The target is the bacterial flagellar basal-body rod protein FlgG: MLKGIYRTLSGKYVTERRIEMIANNIANALTPGYKSSKPLLNSNNEGYIKGSGTSAANTQSNSLSSYINFSNAPLVETGNNLDLSVEGDGFFVVSVNGKNMYTSNGQFALNNEKKLVTLNGYPVMGESGEISLDGKDIKVENDGTIYVDRNQVDKIKVVTFEDKSSLKNFGGSMFVNTKNDNVEITPEKYSVKQGHYEASNVNVILEMVDMMSALRAYESYKKVDQFFDDMIGRLINIGKF

The starting design is a 77-residue minibinder: SSEENAEKEARIRRVIRLIDRAIDFQEALQRRLEELRRRGRATPETEREAEIVGLYLDFLRFLKGFYEDQRAAVRAA

Backbone model:
């Protein structure tokens, strides 16, 4: 339950914000490690406004309170030794300008200094700091231990948080922890899978249904109702709804 | 007011841009699935995926049309 100074919204403004959020999820359905954003709604499907909006919030461009759905997505087998994924609870740790950030996107590469980096060049963190992989045969065990040419060199850092609601999107499938007292902890159960990356957890079919439901609540057009009925009938015919 | 209409139009344009990006991704996937069929590599699973992509494209194009109509109405006001 939310505490503090929050306002609730219903009707048109909530629907407009939901549609934008759903459209953003849809646009990232193919982005590895992407975790969908969901609106924070009460039992009456009312949204919460959080932030610096005024008491006349109906005329303001306030953001809708949301949470990130951290559910695991399917793994995609690639056979690339530098594609990693976490099965279970946990994130990889990435250093961005000296600050820890977190991701489920395990598509990694080596830079010119033989350091493990994200595709954007940010160092991937091990238990001993940045990870150097100077060799030919790279093996990553299920616990994250890394061997290069049969020699143990590091262990990839996998962390989680007691309070994941304090994690916010930073972009590029990365998250930032926004609360100082929410510290990294070691997950109780996880498995690192080499040769795989985690897909987006966006369910395109459910996002379509959610979008249409929001549009029906927003506008009472016959065209929207007719398309919704047609869409549902077609989903039933292909065995999806 | 004209400032409220300008803000509403800007939000509609943002949603249309997101829809267009989603269409581009789905059209690329559709082309890959059609290429699999052309090369004789289609499976029952890829054929079901092609049907879902087709439905999703119909949905996204309908939504784009809906938002284009909304933009036109804001401009006329």
């Amino acid at each position: 339950m939310l505490k503090g100074i929050y306002r609730t919204l219903s009707g048109k403004y909530v629907t407009e914000r939901r549609i934008e959020m759903i459209a953003n999820n849809i646009a990232n359905a193919l982005t590895p490690g992407y975790k969908s954003s969901k609106p924070l709604l009460n039992s009456n499907n009312e949204g919460y406004i959080k932030g610096s909006g005024t008491s006349a919030a109906n005329t303001q461009s306030n953001s809708l309170s949301s949470y990130i759905n951290f559910s695991n997505a399917p793994l995609v087998e690639t056979g690339n030794n530098l594609d990693l994924s976490v099965e279970g609870d946990g994130f990889f740790v990435v250093s961005v300008n000296g600050k820890n950030m977190y991701t489920s996107n395990g598509q990694f590469a080596l830079n010119n200094e033989k350091k493990l980096v994200t595709l954007n060049g940010y160092p991937v963190m091990g238990e001993s700091g940045e990870i150097s992989l100077d060799g030919k045969d790279i093996k990553v065990e299920n616990d994250g231990t890394i061997y290069v040419d049969r020699n143990q060199v590091d262990k990839i850092k996998v962390v989680t948080f007691e309070d994941k609601s304090s994690l916010k999107n930073f972009g590029g499938s990365m998250f930032v922890n926004t609360k100082n007292d929410n510290v990294e902890i070691t997950p109780e159960k996880y498995s690192v899978k080499q040769g795989h990356y985690e897909a987006s957890n966006v369910n395109v079919i459910l996002e379509m249904v959610d979008m249409m439901s929001a549009l029906r609540a927003y506008e009472s057009y016959k065209k929207v109702d007719q398309f919704f009925d047609d869409m549902i009938g077609r989903l039933i015919n292909i065995g999806k709804f | 007011s004209s400032e409220e209409n300008a803000e509403k139009e800007a939000r509609i344009r943002r949603v249309i841009r997101l829809i267009d990006r989603a269409i581009d991704f789905q059209e690329a996937l559709q082309r890959r699935l059609e290429e699999l069929r052309r090369r004789g590599r289609a499976t029952p699973e890829t054929e079901r995926e092609a049907e879902i992509v087709g439905l999703y494209l119909d949905f996204l194009r309908f939504l784009k049309g809906f938002y284009e109509d909304q933009r036109a109405a804001v401009r006329a006001a």

The site is largely helical. Binder helix 1 runs along the target's stretch from Arg17 to Leu30, while helix 2 covers a greasy surface around target Met208, Met211, Leu215 and Phe227, edged by Lys223 and Arg234. All structures and outcomes here are computed predictions, and none has been measured.

Each round makes swaps in the template, the best binder so far.

## Round 1

F25V with L60I seems to leave predicted affinity intact, and the template stays. Valine gives up Phe25's packing against target Leu30, suggesting that this contact is dispensable. Ile60, like the leucine before it, only grazes target Ile26.

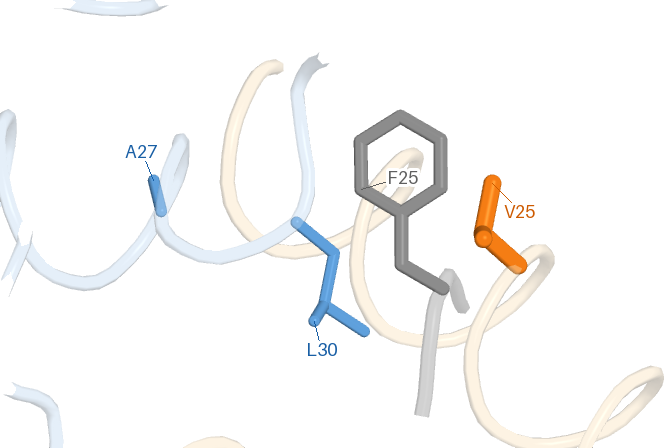
F25V beside target Ala27 and Leu30, with the old side chain gray, the new one orange and target residues blue. Throughout, dashed lines are the polar contacts of just the one model drawn; the discussion ignores those that don't recur across predictions.

## Round 2

Grafting A22L and Q70E onto the template loosens its predicted grip, leaving no reliable pose. Ala22 sits against target Ile26, where leucine may be too bulky. Glutamate may also disturb Gln70's hydrogen bond to target Tyr221.

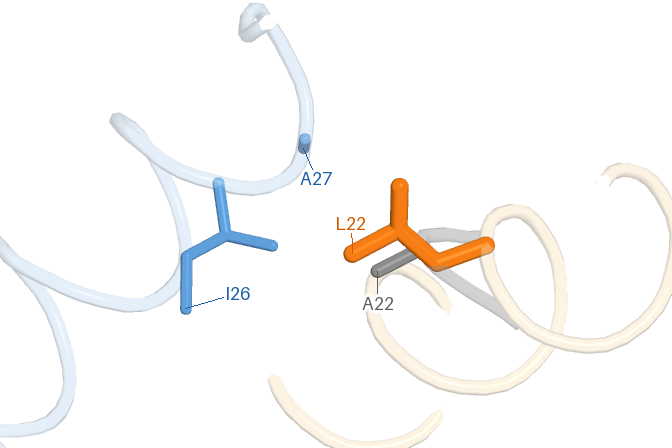
A22L beside target Ile26 and Ala27.

## Round 3

K8R with F62Q appears detrimental to predicted binding, and the binder cannot be placed with confidence. Lys8 hardly meets the target, whereas Phe62 lies against target Lys223, Val224 and Phe227. Losing that ring to a polar amide is the likelier cause.

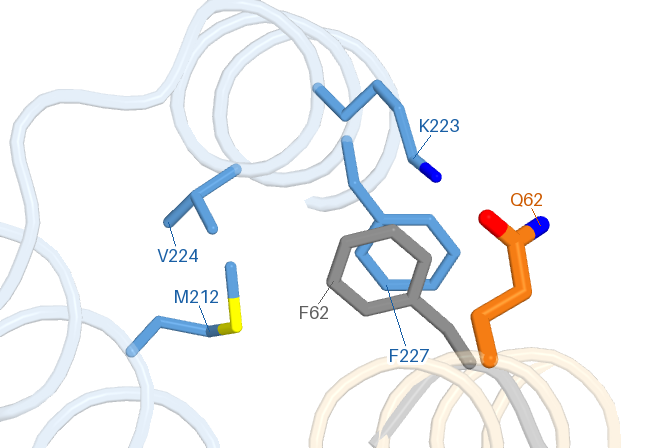
F62Q laid onto the template's pose, with target Met212, Lys223, Val224 and Phe227.

## Round 4

If the binder takes on R21I, Y56L and F66V, its predicted engagement is severely impaired, with no dependable pose. Arg21 is peripheral, but Tyr56 contacts target Ile26, Val204 and Met208, and Phe66 spans target Leu215, Glu219, Tyr221 and Val224. Two rings go at once, so the blame cannot be assigned.

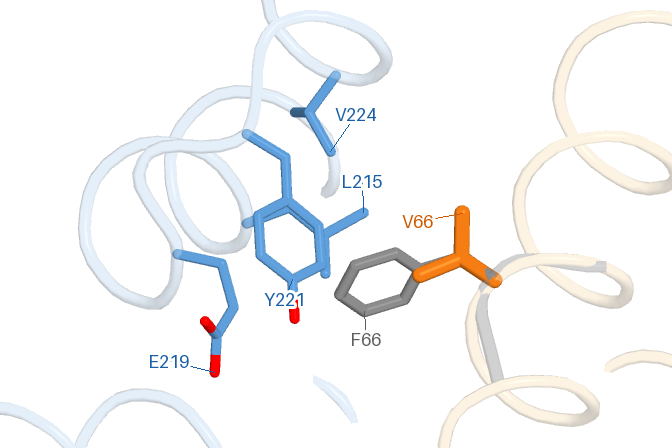
F66V laid onto the template's pose, with target Leu215, Glu219, Tyr221 and Val224.

## Round 5

The prediction for A22I, F59L and L63W is strongly affinity-reducing, and the pose becomes uncertain. Phe59 nestles among target Met208, Met211, Met212 and Phe227, while Leu63 meets target Met211 and Leu215. Shrinking the first may leave a hollow, and enlarging the second, or Ala22, may crowd the interface.

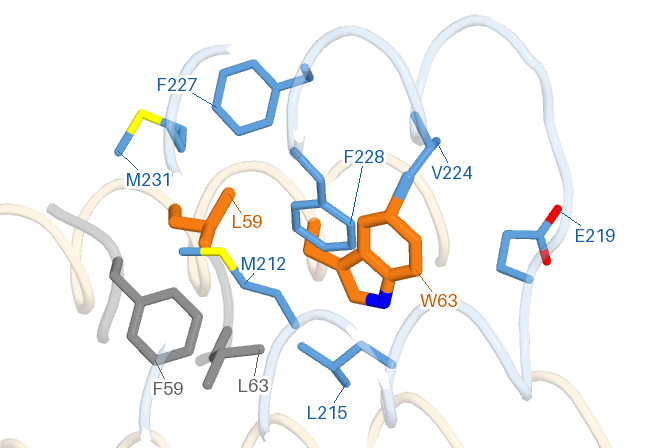
F59L and L63W amid target Met212, Leu215, Phe227 and their neighbors.

## Round 6

With L18W, A22M and E51Y, the binder's modelled hold loosens and no convincing pose emerges. The original residues touch the target at Ala23 and Asn24, at Ile26, and at Ile238, respectively. Every replacement is larger, so crowding is a plausible explanation.

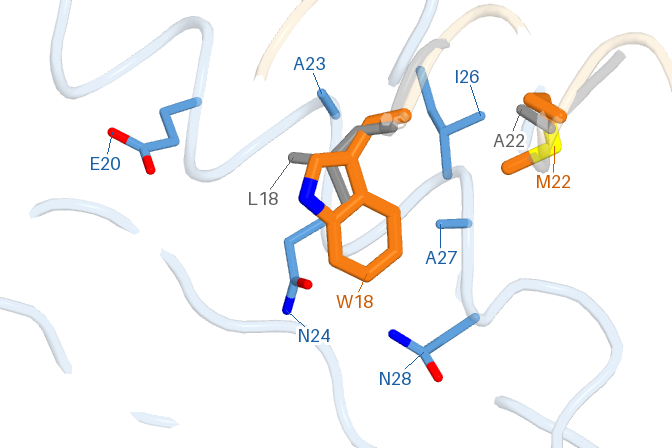
L18W and A22M laid onto the template's pose, near target Ala23, Asn24 and Ile26.

## Round 7

A22V with L55Q seems to diminish predicted affinity sharply, leaving the placement unresolved. Leu55 tucks against target Met208, Met231, Arg234 and Leu235, mostly oily surroundings that would poorly satisfy an amide. Valine may also crowd target Ile26.

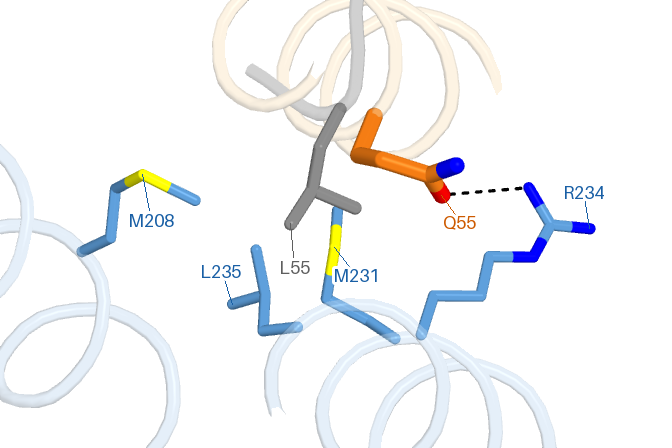
L55Q among target Met208, Met231, Arg234 and Leu235.

## Round 8

Grafting on Y67E and D69N weakens the predicted grip, with no trustworthy pose. Tyr67 covers target Ile19, and Asp69 forms a salt bridge with target Lys223. The swaps put a charge beside a hydrophobic residue and neutralize half an ion pair, and either could be costly.

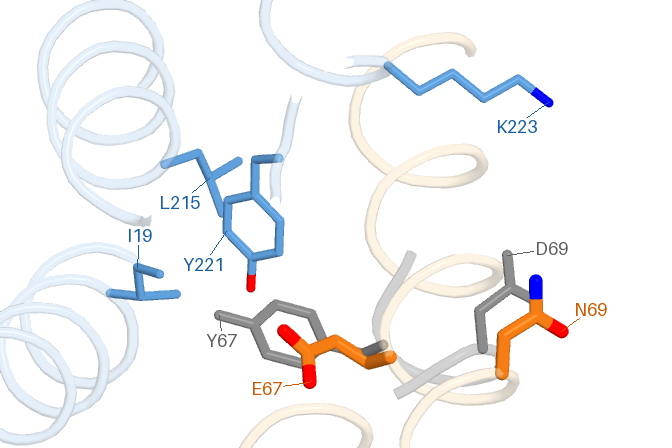
Y67E and D69N with target Ile19, Leu215, Tyr221 and Lys223.

## Round 9

F25A, Q26W and Y56F together appear highly beneficial to predicted binding, and this becomes the template. Gln26 has no lasting contact, but tryptophan reaches target Leu30 and Val204, while Ala25 merely brushes Leu30. Phe56 keeps tyrosine's nonpolar partners without its hydroxyl. Binder Phe59 also gains target Ile26, and binder Tyr67 gains target Leu215. The added hydrophobic cover probably helps, though no swap is isolated.

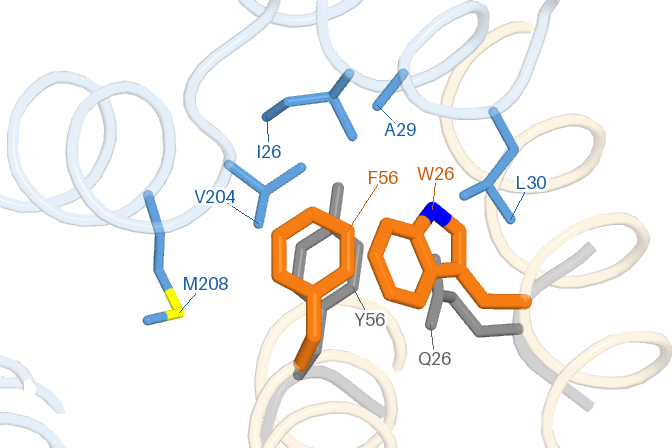
Y56F and Q26W with target Ile26, Leu30, Val204 and Met208.

## Round 10

If the binder takes on I52V and F62Y, its engagement is expected to suffer badly. The shorter Val52 loses Ile52's packing on target Ile238 and Lys240. Tyr62 keeps target Phe227 but lets go of Met212, Lys223 and Val224, and binder Phe66 loses Val224 too. This patch may have little tolerance for a hydroxyl.

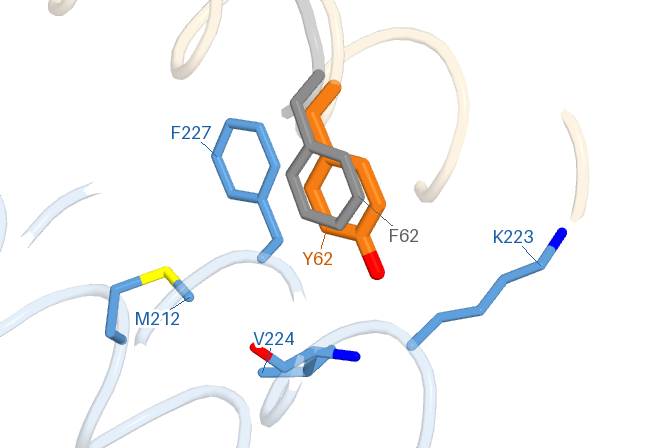
F62Y with target Met212, Lys223, Val224 and Phe227.

## Round 11

The prediction for K8E, L18A and R48Q is affinity-neutral, so the template stands. Glu8 forms a salt bridge with target Lys12 but sits near the like-charged Glu16. Ala18 trades leucine's contacts with target Ala23, Asn24 and Ala27 for Glu20. Gln48 still packs on target Ile238 and adds a hydrogen bond to its backbone, while binder Trp26 loses target Leu30. Gains and losses may cancel.

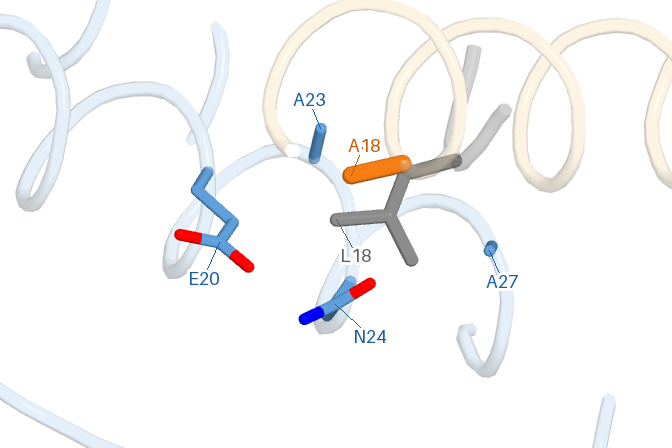
L18A with target Glu20, Ala23, Asn24 and Ala27.

## Round 12

With R48K, L60T and L63A, the modelled hold loosens greatly. Lys48 preserves arginine's contact with target Ile238, and Thr60 forfeits only a light touch on target Ile26. Ala63, however, no longer reaches target Met211 or Leu215, making that lost hydrophobic packing the main suspect.

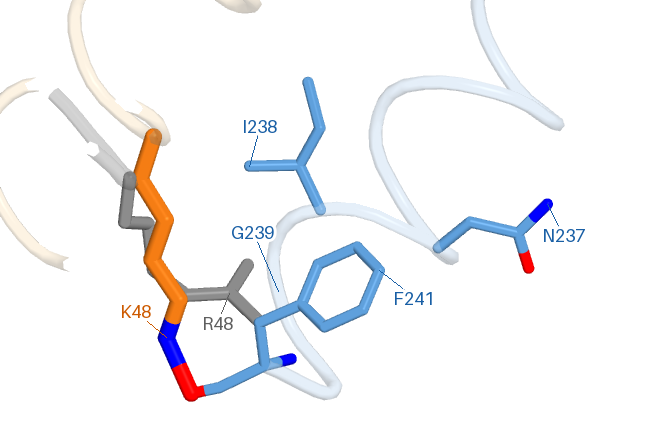
R48K beside target Asn237, Ile238, Gly239 and Phe241.

## Round 13

A22R with F66T seems to cut predicted affinity steeply, and no credible pose remains. Arginine brings bulk and charge up against target Ile26. Threonine, like valine earlier, is probably too small to replace Phe66 across target Leu215, Tyr221 and Val224.

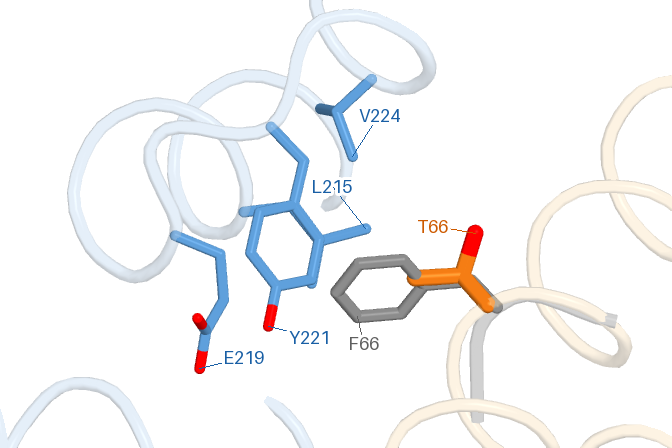
F66T laid onto the template's pose, with target Leu215, Glu219, Tyr221 and Val224.

## Round 14

Grafting on R21G, D58E and L60N slackens the predicted grip. Glu58 retains aspartate's salt bridge to target Arg234 but comes near target Asp230, which may repel it. Gly21 drops faint contacts and could destabilize helix 1. Asn60 still skims target Ile26, while binder Phe59 loses that contact.

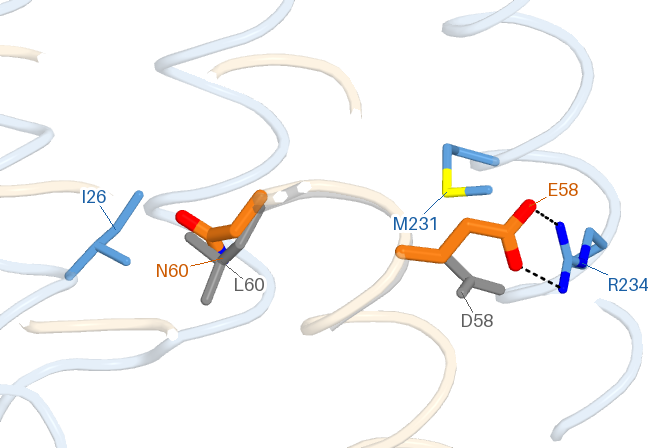
D58E and L60N with target Ile26, Met231 and Arg234.

## Round 15

R11N, W26M and F59M appear harmful to predicted binding, and the binder adopts a different pose. Asn11 replaces a salt bridge to target Glu16 with a hydrogen bond to target Lys12. Met26 leaves target Leu30 and Val204 for Ile26 and Met208, and Met59 loses target Ile26, Met208 and Met211 while picking up Met231. Flexible methionines may locate the helices less firmly than rings.

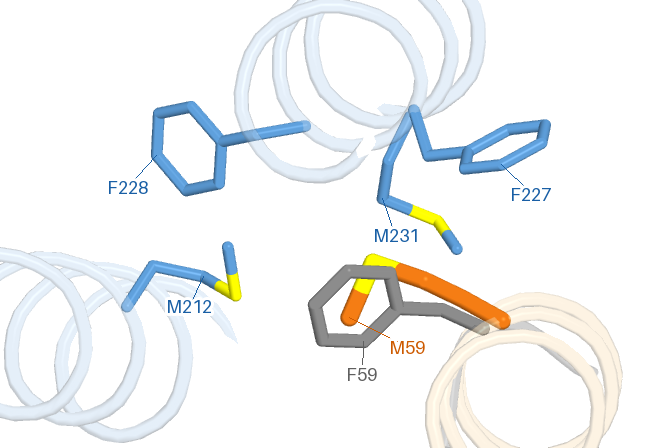
F59M, with the old binder laid onto the new pose, near target Met212, Phe227, Phe228 and Met231.

## Round 16

If the binder takes on K8E and F56L, its predicted engagement is enhanced, giving a new template. Lys8 only grazes target Tyr218, whereas Glu8 pairs with target Lys12, despite nearby Glu16. Leu56 retains the ring's contacts with target Ile26, Val204 and Met208, so Y56L may not have been the problem in round 4. Binder Trp26 gains a hydrogen bond to the backbone of target Ile26, and binder Phe59 exchanges target Ile26 for Phe228, hinting that leucine lets its neighbors resettle.

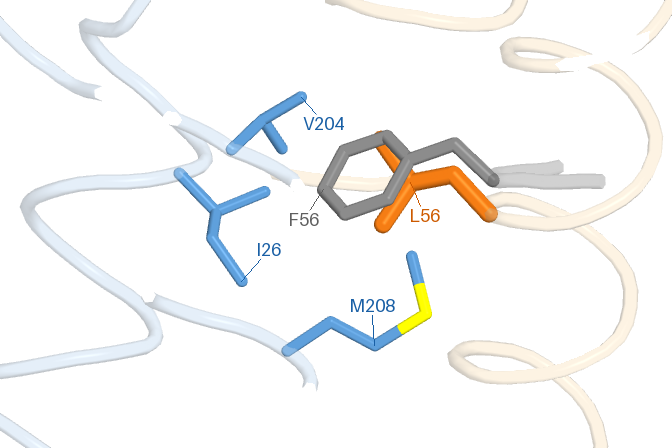
F56L with target Ile26, Val204 and Met208.

## Round 17

The prediction for L29V with R48D is affinity-reducing, and the template is kept. Val29 barely reaches target Leu30, which leucine packs against, and Asp48 loses arginine's slight contact with target Ile238. Binder Leu56 also slips off target Ile26. Both new side chains may be too short.

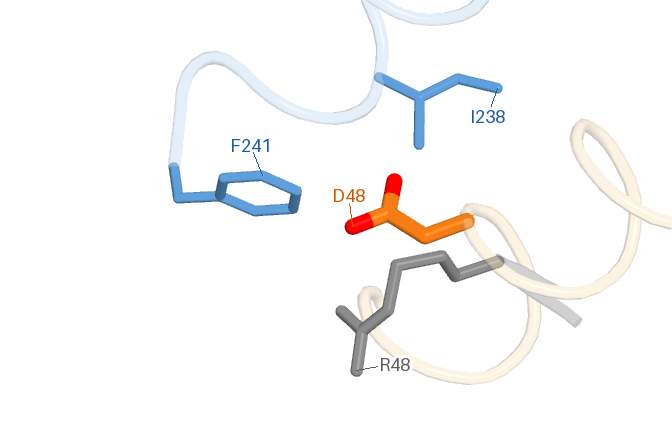
R48D beside target Ile238 and Phe241.

## Round 18

With L18A and R48Q, the modelled hold tightens, and both swaps are kept. Ala18 retains target Glu20 but releases Asn24, while binder Val15 shifts from target Glu20 to Glu16 and Ile19. Gln48 touches target Ile238 as lightly as arginine does, so the contacts do not clearly explain the gain. This design differs from round 11's only by F56L, which supports leucine at that position.

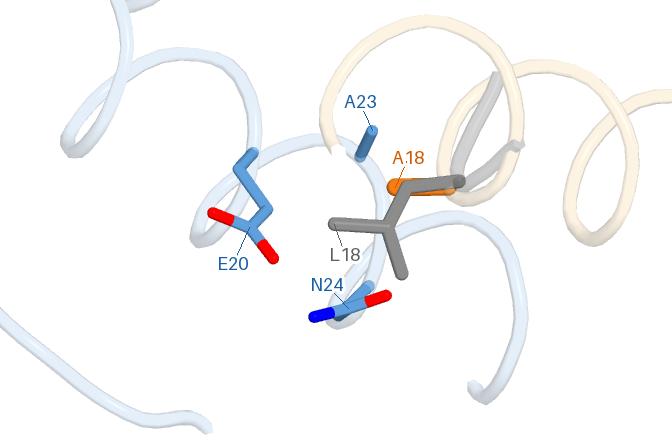
L18A with target Glu20, Ala23 and Asn24.

## The final design

The best design overall carries K8E, L18A, F25A, Q26W, R48Q and F56L, the last at a position that began as tyrosine. Its interface is confidently modelled, and its predicted binding is far better than the start's.

Its sequence is: SSEENAEEEARIRRVIRAIDRAIDAWEALQRRLEELRRRGRATPETEQEAEIVGLLLDFLRFLKGFYEDQRAAVRAA

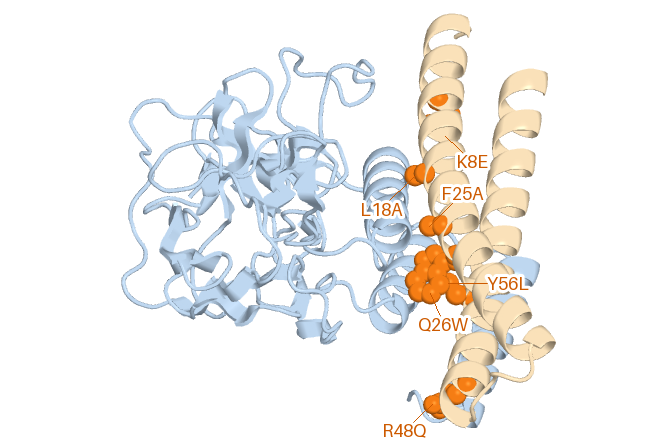
The final complex, with the target pale blue, the binder pale orange and side chains that differ from the start as orange spheres.

## What this target wants

The predictions favor a hydrophobic face on binder helix 2: leucines at 55, 56 and 63 and phenylalanines at 59, 62 and 66, covering the target from Val204 to Leu235. On helix 1, they favor binder Trp26 and Leu29 against target Leu30, with alanine at 22 and room for alanine at 18 and 25. Around the edge, the preferred design pairs binder Glu8, Arg11, Arg14 and Asp58 with target Lys12, Glu16, Glu20 and Arg234, respectively.

The predictions disfavor enlarging binder Ala22, shortening Leu29 or Ile52, shrinking the three phenylalanines or Leu63, and adding polar groups at 55, 62 or 67. Because these swaps all came with others, each warning is an inference from the overall pattern.